# A Minibinder Strand Between Two Strands of a Sea Star Protein

One phenylalanine, sitting in a loop of the target, gathered side chains from a strand, a helix and the loops of a 65-residue minibinder. The target was a C-type lectin domain-containing protein from sea stars (Asteroidea). All structures and binding effects described here were computed, not measured.

The target: MLVYYILTLIISYVWADGVSFQREQPVCPPGWLAWQDACYILLPDKMNWWQAKTVCDRPGSSLVVPDSQEEQDFIWREMRSRMEKIVGNSTTKLQLWIGCTDFDNTGLLTCIGVQGRPGFTKWSKGNPHTDEGQDCIRMDQKYEGRWGDSGCNAKHFGACEMRVSRRLYCLQADADGRFTPQCLLNHEIKNLTAAGVIGCGQACWAEPRCHSFNLWQKGDDKKVCQLNNASSIEADPAFLKKVESCNFFDL

The starting binder: MSEIDIEFVLNFSGKSDEIAKKFLEESRKRAKEFGIDIDEEPKHLTKEEADELLDSIIKIAQELN

A model of the two together, with the target as the first chain:
Amino acid sequence: MLVYYILTLIISYVWADGVSFQREQPVCPPGWLAWQDACYILLPDKMNWWQAKTVCDRPGSSLVVPDSQEEQDFIWREMRSRMEKIVGNSTTKLQLWIGCTDFDNTGLLTCIGVQGRPGFTKWSKGNPHTDEGQDCIRMDQKYEGRWGDSGCNAKHFGACEMRVSRRLYCLQADADGRFTPQCLLNHEIKNLTAAGVIGCGQACWAEPRCHSFNLWQKGDDKKVCQLNNASSIEADPAFLKKVESCNFFDL
Amino acid sequence: MSEIDIEFVLNFSGKSDEIAKKFLEESRKRAKEFGIDIDEEPKHLTKEEADELLDSIIKIAQELN
Repeated sequence: MLVYYILTLIISYVWADGVSFQREQPVCPPGWLAWQDACYILLPDKMNWWQAKTVCDRPGSSLVVPDSQEEQDFIWREMRSRMEKIVGNSTTKLQLWIGCTDFDNTGLLTCIGVQGRPGFTKWSKGNPHTDEGQDCIRMDQKYEGRWGDSGCNAKHFGACEMRVSRRLYCLQADADGRFTPQCLLNHEIKNLTAAGVIGCGQACWAEPRCHSFNLWQKGDDKKVCQLNNASSIEADPAFLKKVESCNFFDL
Repeated sequence: MSEIDIEFVLNFSGKSDEIAKKFLEESRKRAKEFGIDIDEEPKHLTKEEADELLDSIIKIAQELN
């Protein structure tokens, strides 16, 4: 699977107070709507649940599954507005597929990307109908966006969501305001080989104890990725040392 | 996950606006050598392209100390 990187170069003059410049929203593909750590898009045609799932199933993308009241409200508000523009002045009630099903009619809901039962649901009163074989779940305008079950072959609008991993890497100047080659010493979790900043940063992100990393060119082609258990703020500043061919990064 | 949004931050506190402007100018020139306009729409990079550009940007910052 191909992974793409979007680099944003930020110059900060006010980092000293512990506030970083971060975008409030991710960069989304053209036509997608950004919200928190995700991108969303309404599919322009009504389709059955399986078709909507298939269209949304692309790398990193799937049918929307609200996991909080805030996300439920955002999805319904924005997708309803877009559906209204498509249907114009039609009297057709609006429905939006979500990525949840109850195929065995037990009330046990399965949602895409959720292990076990979902922690958030927004059923309309009297839903779900556990004894009727309506297995697919929709937001419905007649319920003010709350959930109802429906036959999976019914044609409704669908929406896709894509989670975007946002990762911050900060190169700190030294006490003299210079970008000096330096490492944080004596805070090591482990060392590994990495090709560059991206790989070392990914390793730090995957390690729960990692708060910073050193990327150290030792000799010809090999870079040593050294994961640290403290950031520049947490660490003893006596161990932030000038080291030739080393670059130190905070997360 | 098909996309990773990397925010690379350089803290220029204590440096003049002139040094910061020169850094941006040199960084734009270097990015254009990679076919990237950092002030325009985002371009999708491979891991190798991102690493090479970041290395160049770090070197520019270190040369402008």

That phenylalanine was F179. From here on, residues named this way belong to the target unless I say otherwise, and "position" always means the binder.

The binder's strand paired with two stretches of target backbone, Y4 to S12 and S165 to L171. Its first helix covered L9 and I11, while its second ran from I198 to F179. Each mutant was compared with the parent sequence, meaning the best design up to that point.

## The connecting loop and the F179 patch

We begin in the loop before the second helix, with H to R at position 44, where histidine rested against Y4. This mutant was predicted to bind better and became the parent sequence. Arginine kept the Y4 contact, and the binder's D17 gained a hydrogen bond to Y13. Arginine may stack well on the tyrosine ring, though the local contacts showed no clear cause.

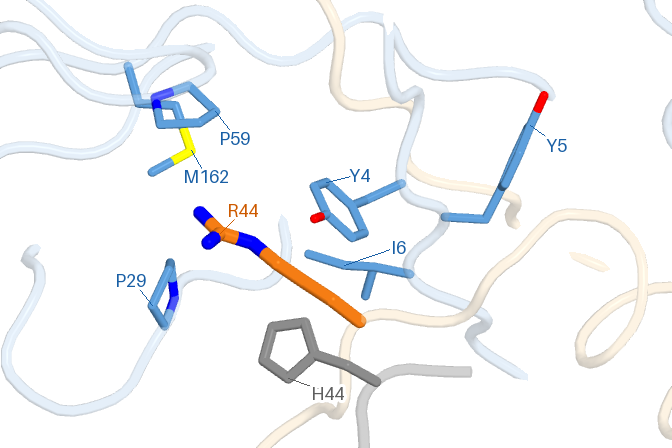
H to R at position 44 beside Y4, with the old side chain gray, the new one orange and target residues blue. Each close-up shows one of several predicted models, with close polar atoms joined by dashes; the text counts only contacts that most of the models share.

Next came L to Y at position 10, where the strand's leucine touched F179. The change was expected to reduce affinity. Tyrosine preserved the backbone pairing but met L171 instead, suggesting that leucine fitted better against the phenylalanine.

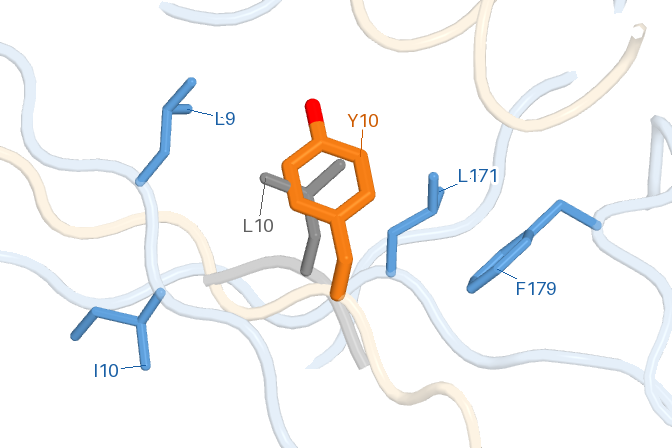
L to Y at position 10, with L171 and F179.

In the second helix, Q to E at position 62 replaced a glutamine that lay against F179 and hydrogen-bonded to N247. The mutant was expected to be a weaker binder. Glutamate held the hydrogen bond but traded F179 for P181, perhaps because a negative charge sits poorly against an aromatic face.

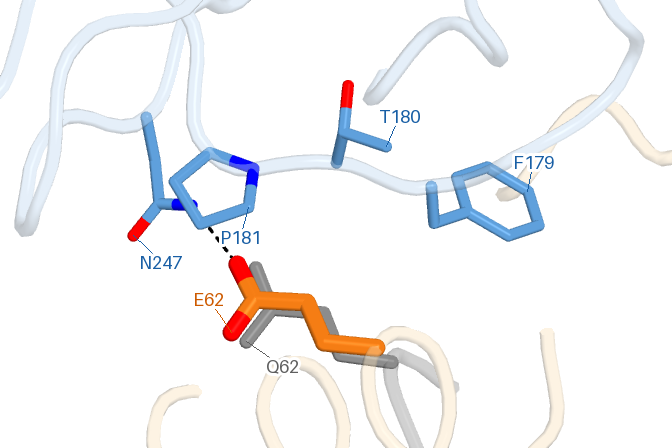
Q to E at position 62, with F179, P181 and N247.

Back in the loop, P to V at position 42 removed a proline nestled against I6 and V27. This mutant was predicted to bind far worse. No reliable placement on the target emerged, so there were no contacts to interpret. Proline's rigid ring may have held the loop in shape.

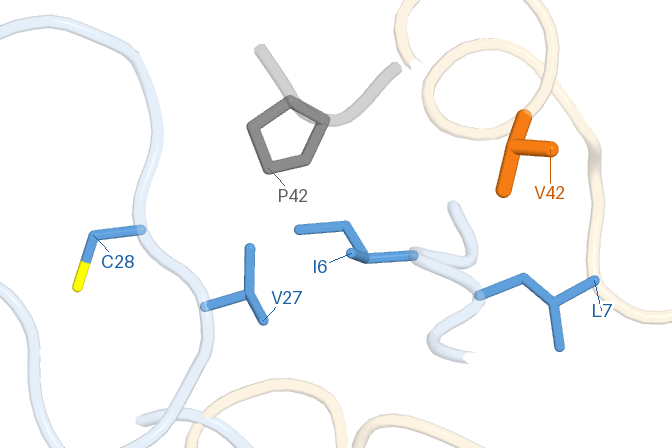
P to V at position 42, overlaid on the parent's pose near I6 and V27.

## The first helix and the central strand

F to Y at position 23 added a hydroxyl to a first-helix ring that touched I11. It was expected to reduce affinity. Tyrosine found no consistent partner on the target, possibly because its polar tip was unwelcome in a hydrophobic spot.

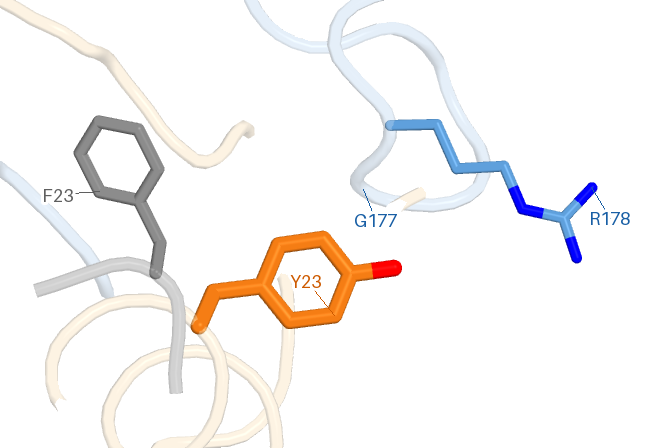
F to Y at position 23, with the old binder overlaid on the new pose and G177 and R178 drawn.

On the strand, I to W at position 6 replaced an isoleucine surrounded by Y5, L7, R167, Y169 and I198. The result was expected to be a much weaker binder. Tryptophan lost L7 and reached G201 and Q202, while the start of the strand came unpaired from Y4. The large ring probably overfilled the space.

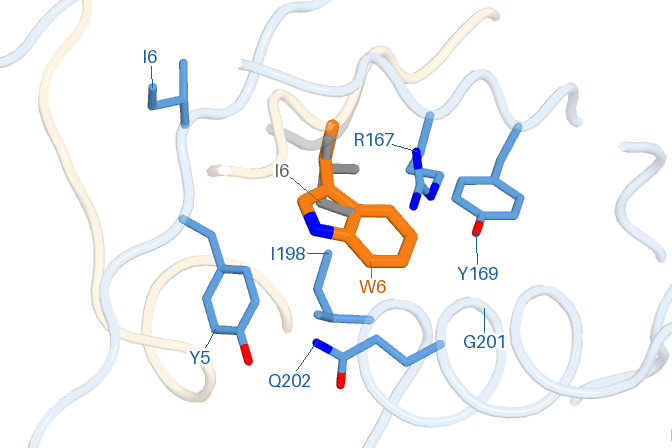
I to W at position 6, among Y5, R167, Y169, I198 and Q202.

Another mutant combined D to Q at position 5 with F to L at position 8. Aspartate had touched R166 and hydrogen-bonded to the V27 backbone; phenylalanine had touched L9, Y169 and F249. Together, the changes were expected to enhance affinity, and both entered the parent sequence. Glutamine kept the hydrogen bond and lay against V27 and V164 instead of R166, while leucine retained L9 and F249 but released Y169. The binder's L45 and A50 also settled onto L7. A neutral amide may suit the valines, and a smaller side chain may allow closer packing, but neither change was tested alone.

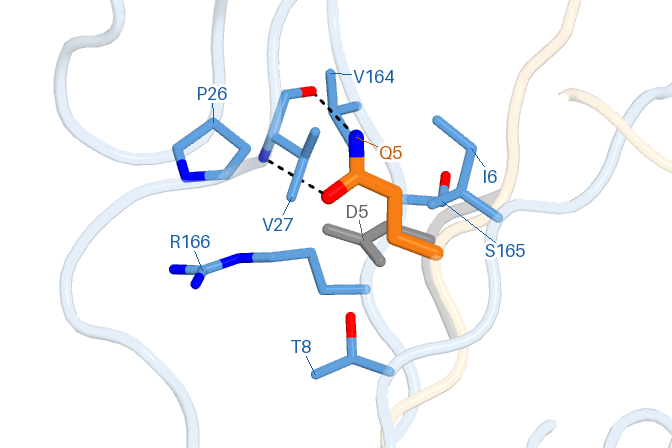
D to Q at position 5, with V27, V164 and R166.

At the strand's far end, N to M at position 11 replaced an asparagine hydrogen-bonded to Q172. The mutant was predicted to bind far worse. Methionine touched F21 and Q172 and added backbone pairing with A173, but the Q172 hydrogen bond vanished, as did those from the binder's S13 and K15 to the target backbone. This polar network apparently mattered more than the added packing.

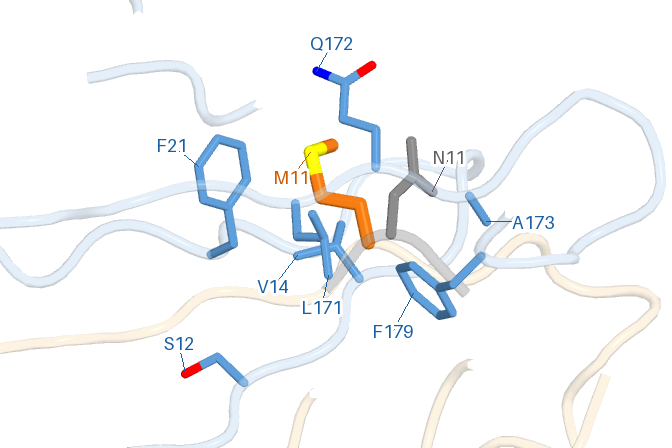
N to M at position 11, with F21, Q172 and A173.

## The rim of the interface

A to K at position 20 came with E to P at position 41. The first-helix alanine had only grazed I11 and Y13, and the loop glutamate had leaned on P30. The pair was expected to reduce affinity. Lysine reached Y13 and proline kept P30, yet the binder's strand lost backbone bonds to Y4 and T8. That disturbance may explain the result, though it could not be assigned to either change.

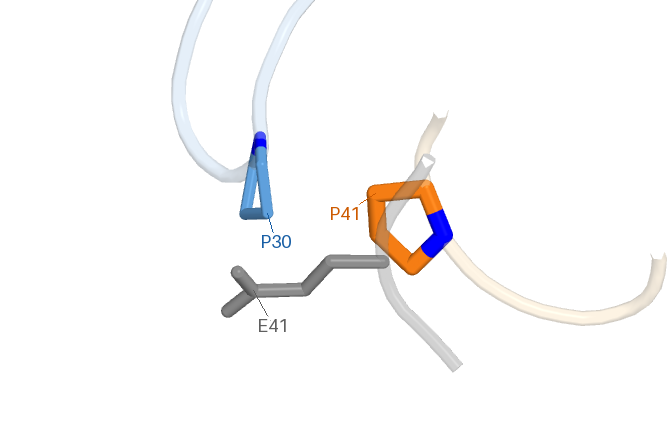
E to P at position 41, beside P30.

K to E at position 47 reversed the charge of a second-helix residue lying on Y5 and I198. The mutant was predicted to bind about as well as the parent sequence, which stayed in place. Glutamate touched the same partners, so the side chain's carbon stem probably mattered more than its charge.

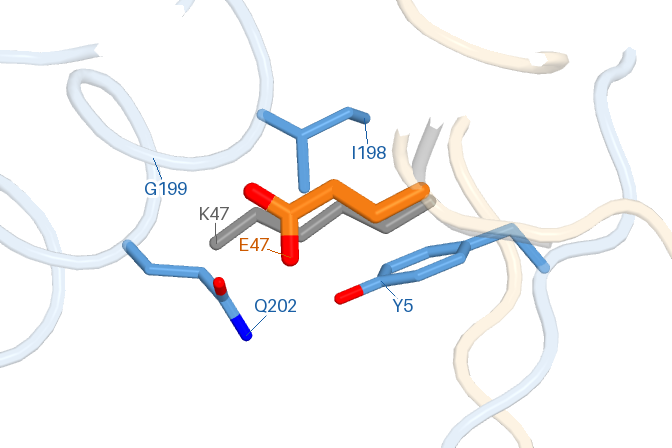
K to E at position 47, with Y5 and I198.

Then M to N at position 1 was paired with R to I at position 44. Methionine had touched Y4 and P59 and bonded to G60 through its backbone, while arginine had rested on Y4. This mutant was expected to be a far weaker binder. Isoleucine kept Y4, but asparagine only brushed the target's M1 and G60, and the strand's pairing with Y4 disappeared. Losing methionine may have frayed that end, although either change could have contributed.

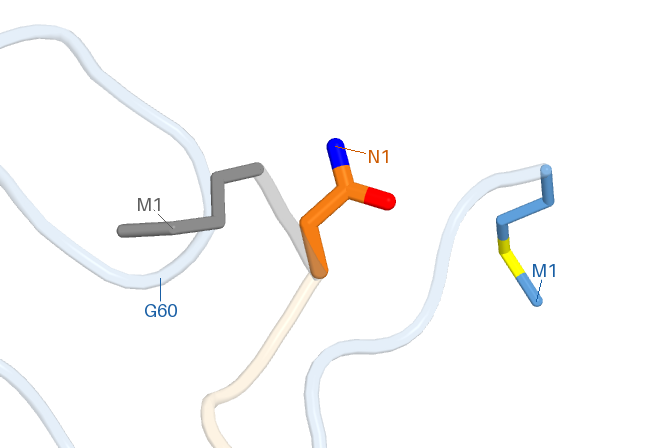
M to N at position 1, with the old binder overlaid on the new pose near the target's M1 and G60.

## The strand's flanks and the second helix

V to E at position 9 replaced a valine enclosed by I10, F21, L168 and C170. The mutant was predicted to bind worse. Glutamate gained a hydrogen bond to S12 but lost F21 and L168, and that bond probably could not repay the cost of placing a charge among hydrophobic neighbors.

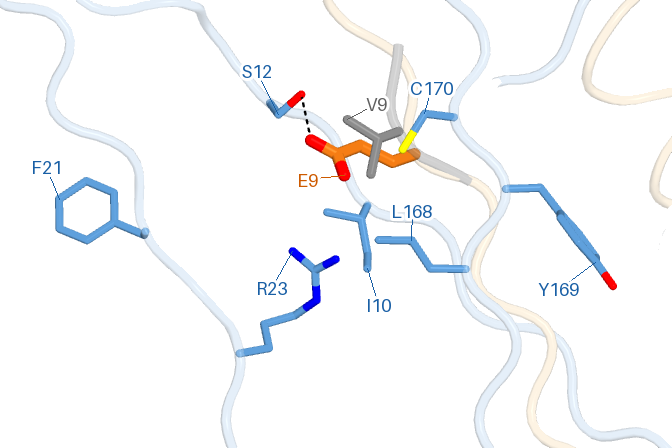
V to E at position 9, among I10, S12, F21 and L168.

I to E at position 4 arrived with I to V at position 58. The first isoleucine had touched V3 and Y5, the second L171 and F249. Affinity was expected to stay about the same, and neither change was kept. Glutamate exchanged V3 for R167 and a hydrogen bond to Q202, while valine held the old partners. Both changes may have been tolerated, or their effects may have cancelled.

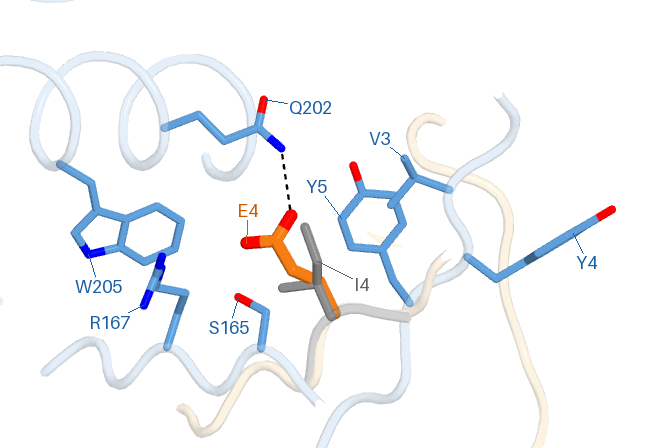
I to E at position 4, with V3, Y5, R167 and Q202.

I to L at position 4 altered that same isoleucine against V3 and Y5. This mutant was expected to be a comparable binder and was not carried forward. Leucine touched Y5, S165 and R167. Like glutamate, it preserved the backbone pairing, which perhaps counted more here than side-chain identity.

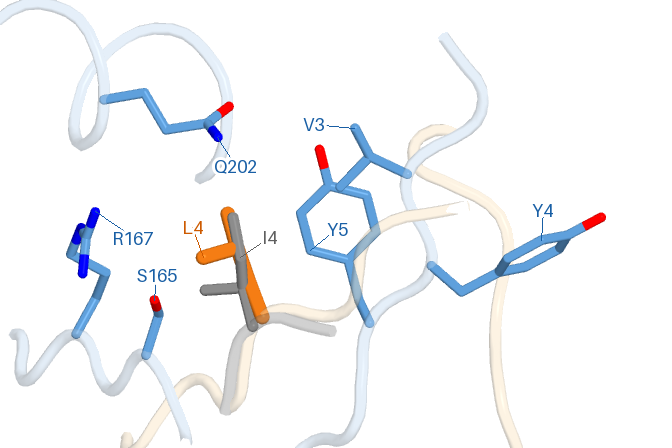
I to L at position 4, with Y5, S165 and R167.

Nearby, S to T at position 2 replaced a serine that touched V3 and paired with Y4. Predicted affinity hardly moved, so serine stayed. Threonine added backbone pairing with L2 but gave up V3, apparently an even trade.

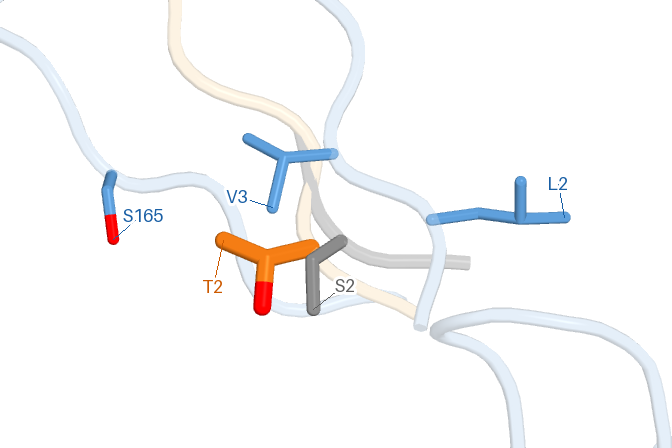
S to T at position 2, with L2 and V3.

In the second helix, D to N at position 51 neutralized an aspartate that touched G196 and I198 and hydrogen-bonded to the backbone of V197 and I198. The mutant was predicted to bind about equally well, and aspartate remained. Asparagine reproduced those contacts, suggesting that capping the start of this target helix did not require a charge.

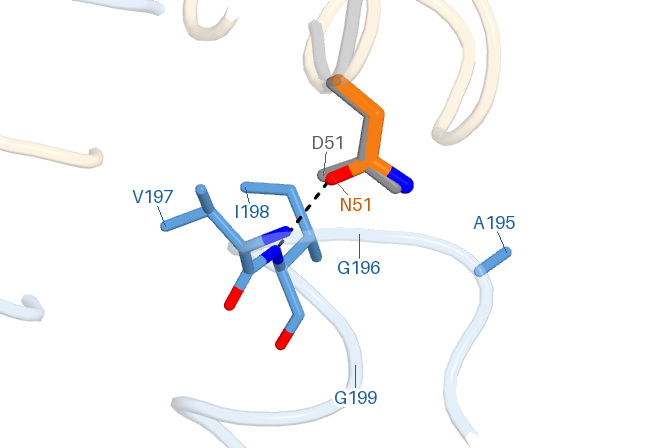
D to N at position 51, with G196, V197 and I198.

## The interface as a whole

The best design carried H to R at position 44, D to Q at position 5 and F to L at position 8. It was predicted to bind far better than the starting binder, with a confidently modelled interface.

Its sequence: MSEIQIELVLNFSGKSDEIAKKFLEESRKRAKEFGIDIDEEPKRLTKEEADELLDSIIKIAQELN

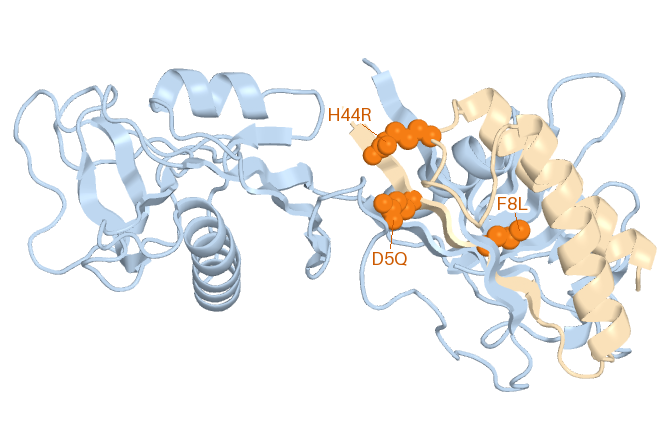
The final complex, with the target pale blue, the binder pale orange and side chains that differ from the start as orange spheres.

So what did this target want? The predictions favored a strand paired along both edges, with medium-sized hydrophobic side chains: isoleucine at position 6, valine at 9 and leucine at 10. They also favored glutamine at position 5 together with leucine at 8. Around that core, they preferred neutral amides at positions 11 and 62 for Q172 and N247, phenylalanine at 23 against I11, proline at 42, and arginine at 44 beside Y4, probably with methionine at 1.

Positions 2, 4, 47 and 51 appeared more forgiving. The predictions argued against large rings at positions 6 and 10, negative charges at 9 and 62, and changes that pulled side chains off F179 or loosened the strand's pairing with Y4.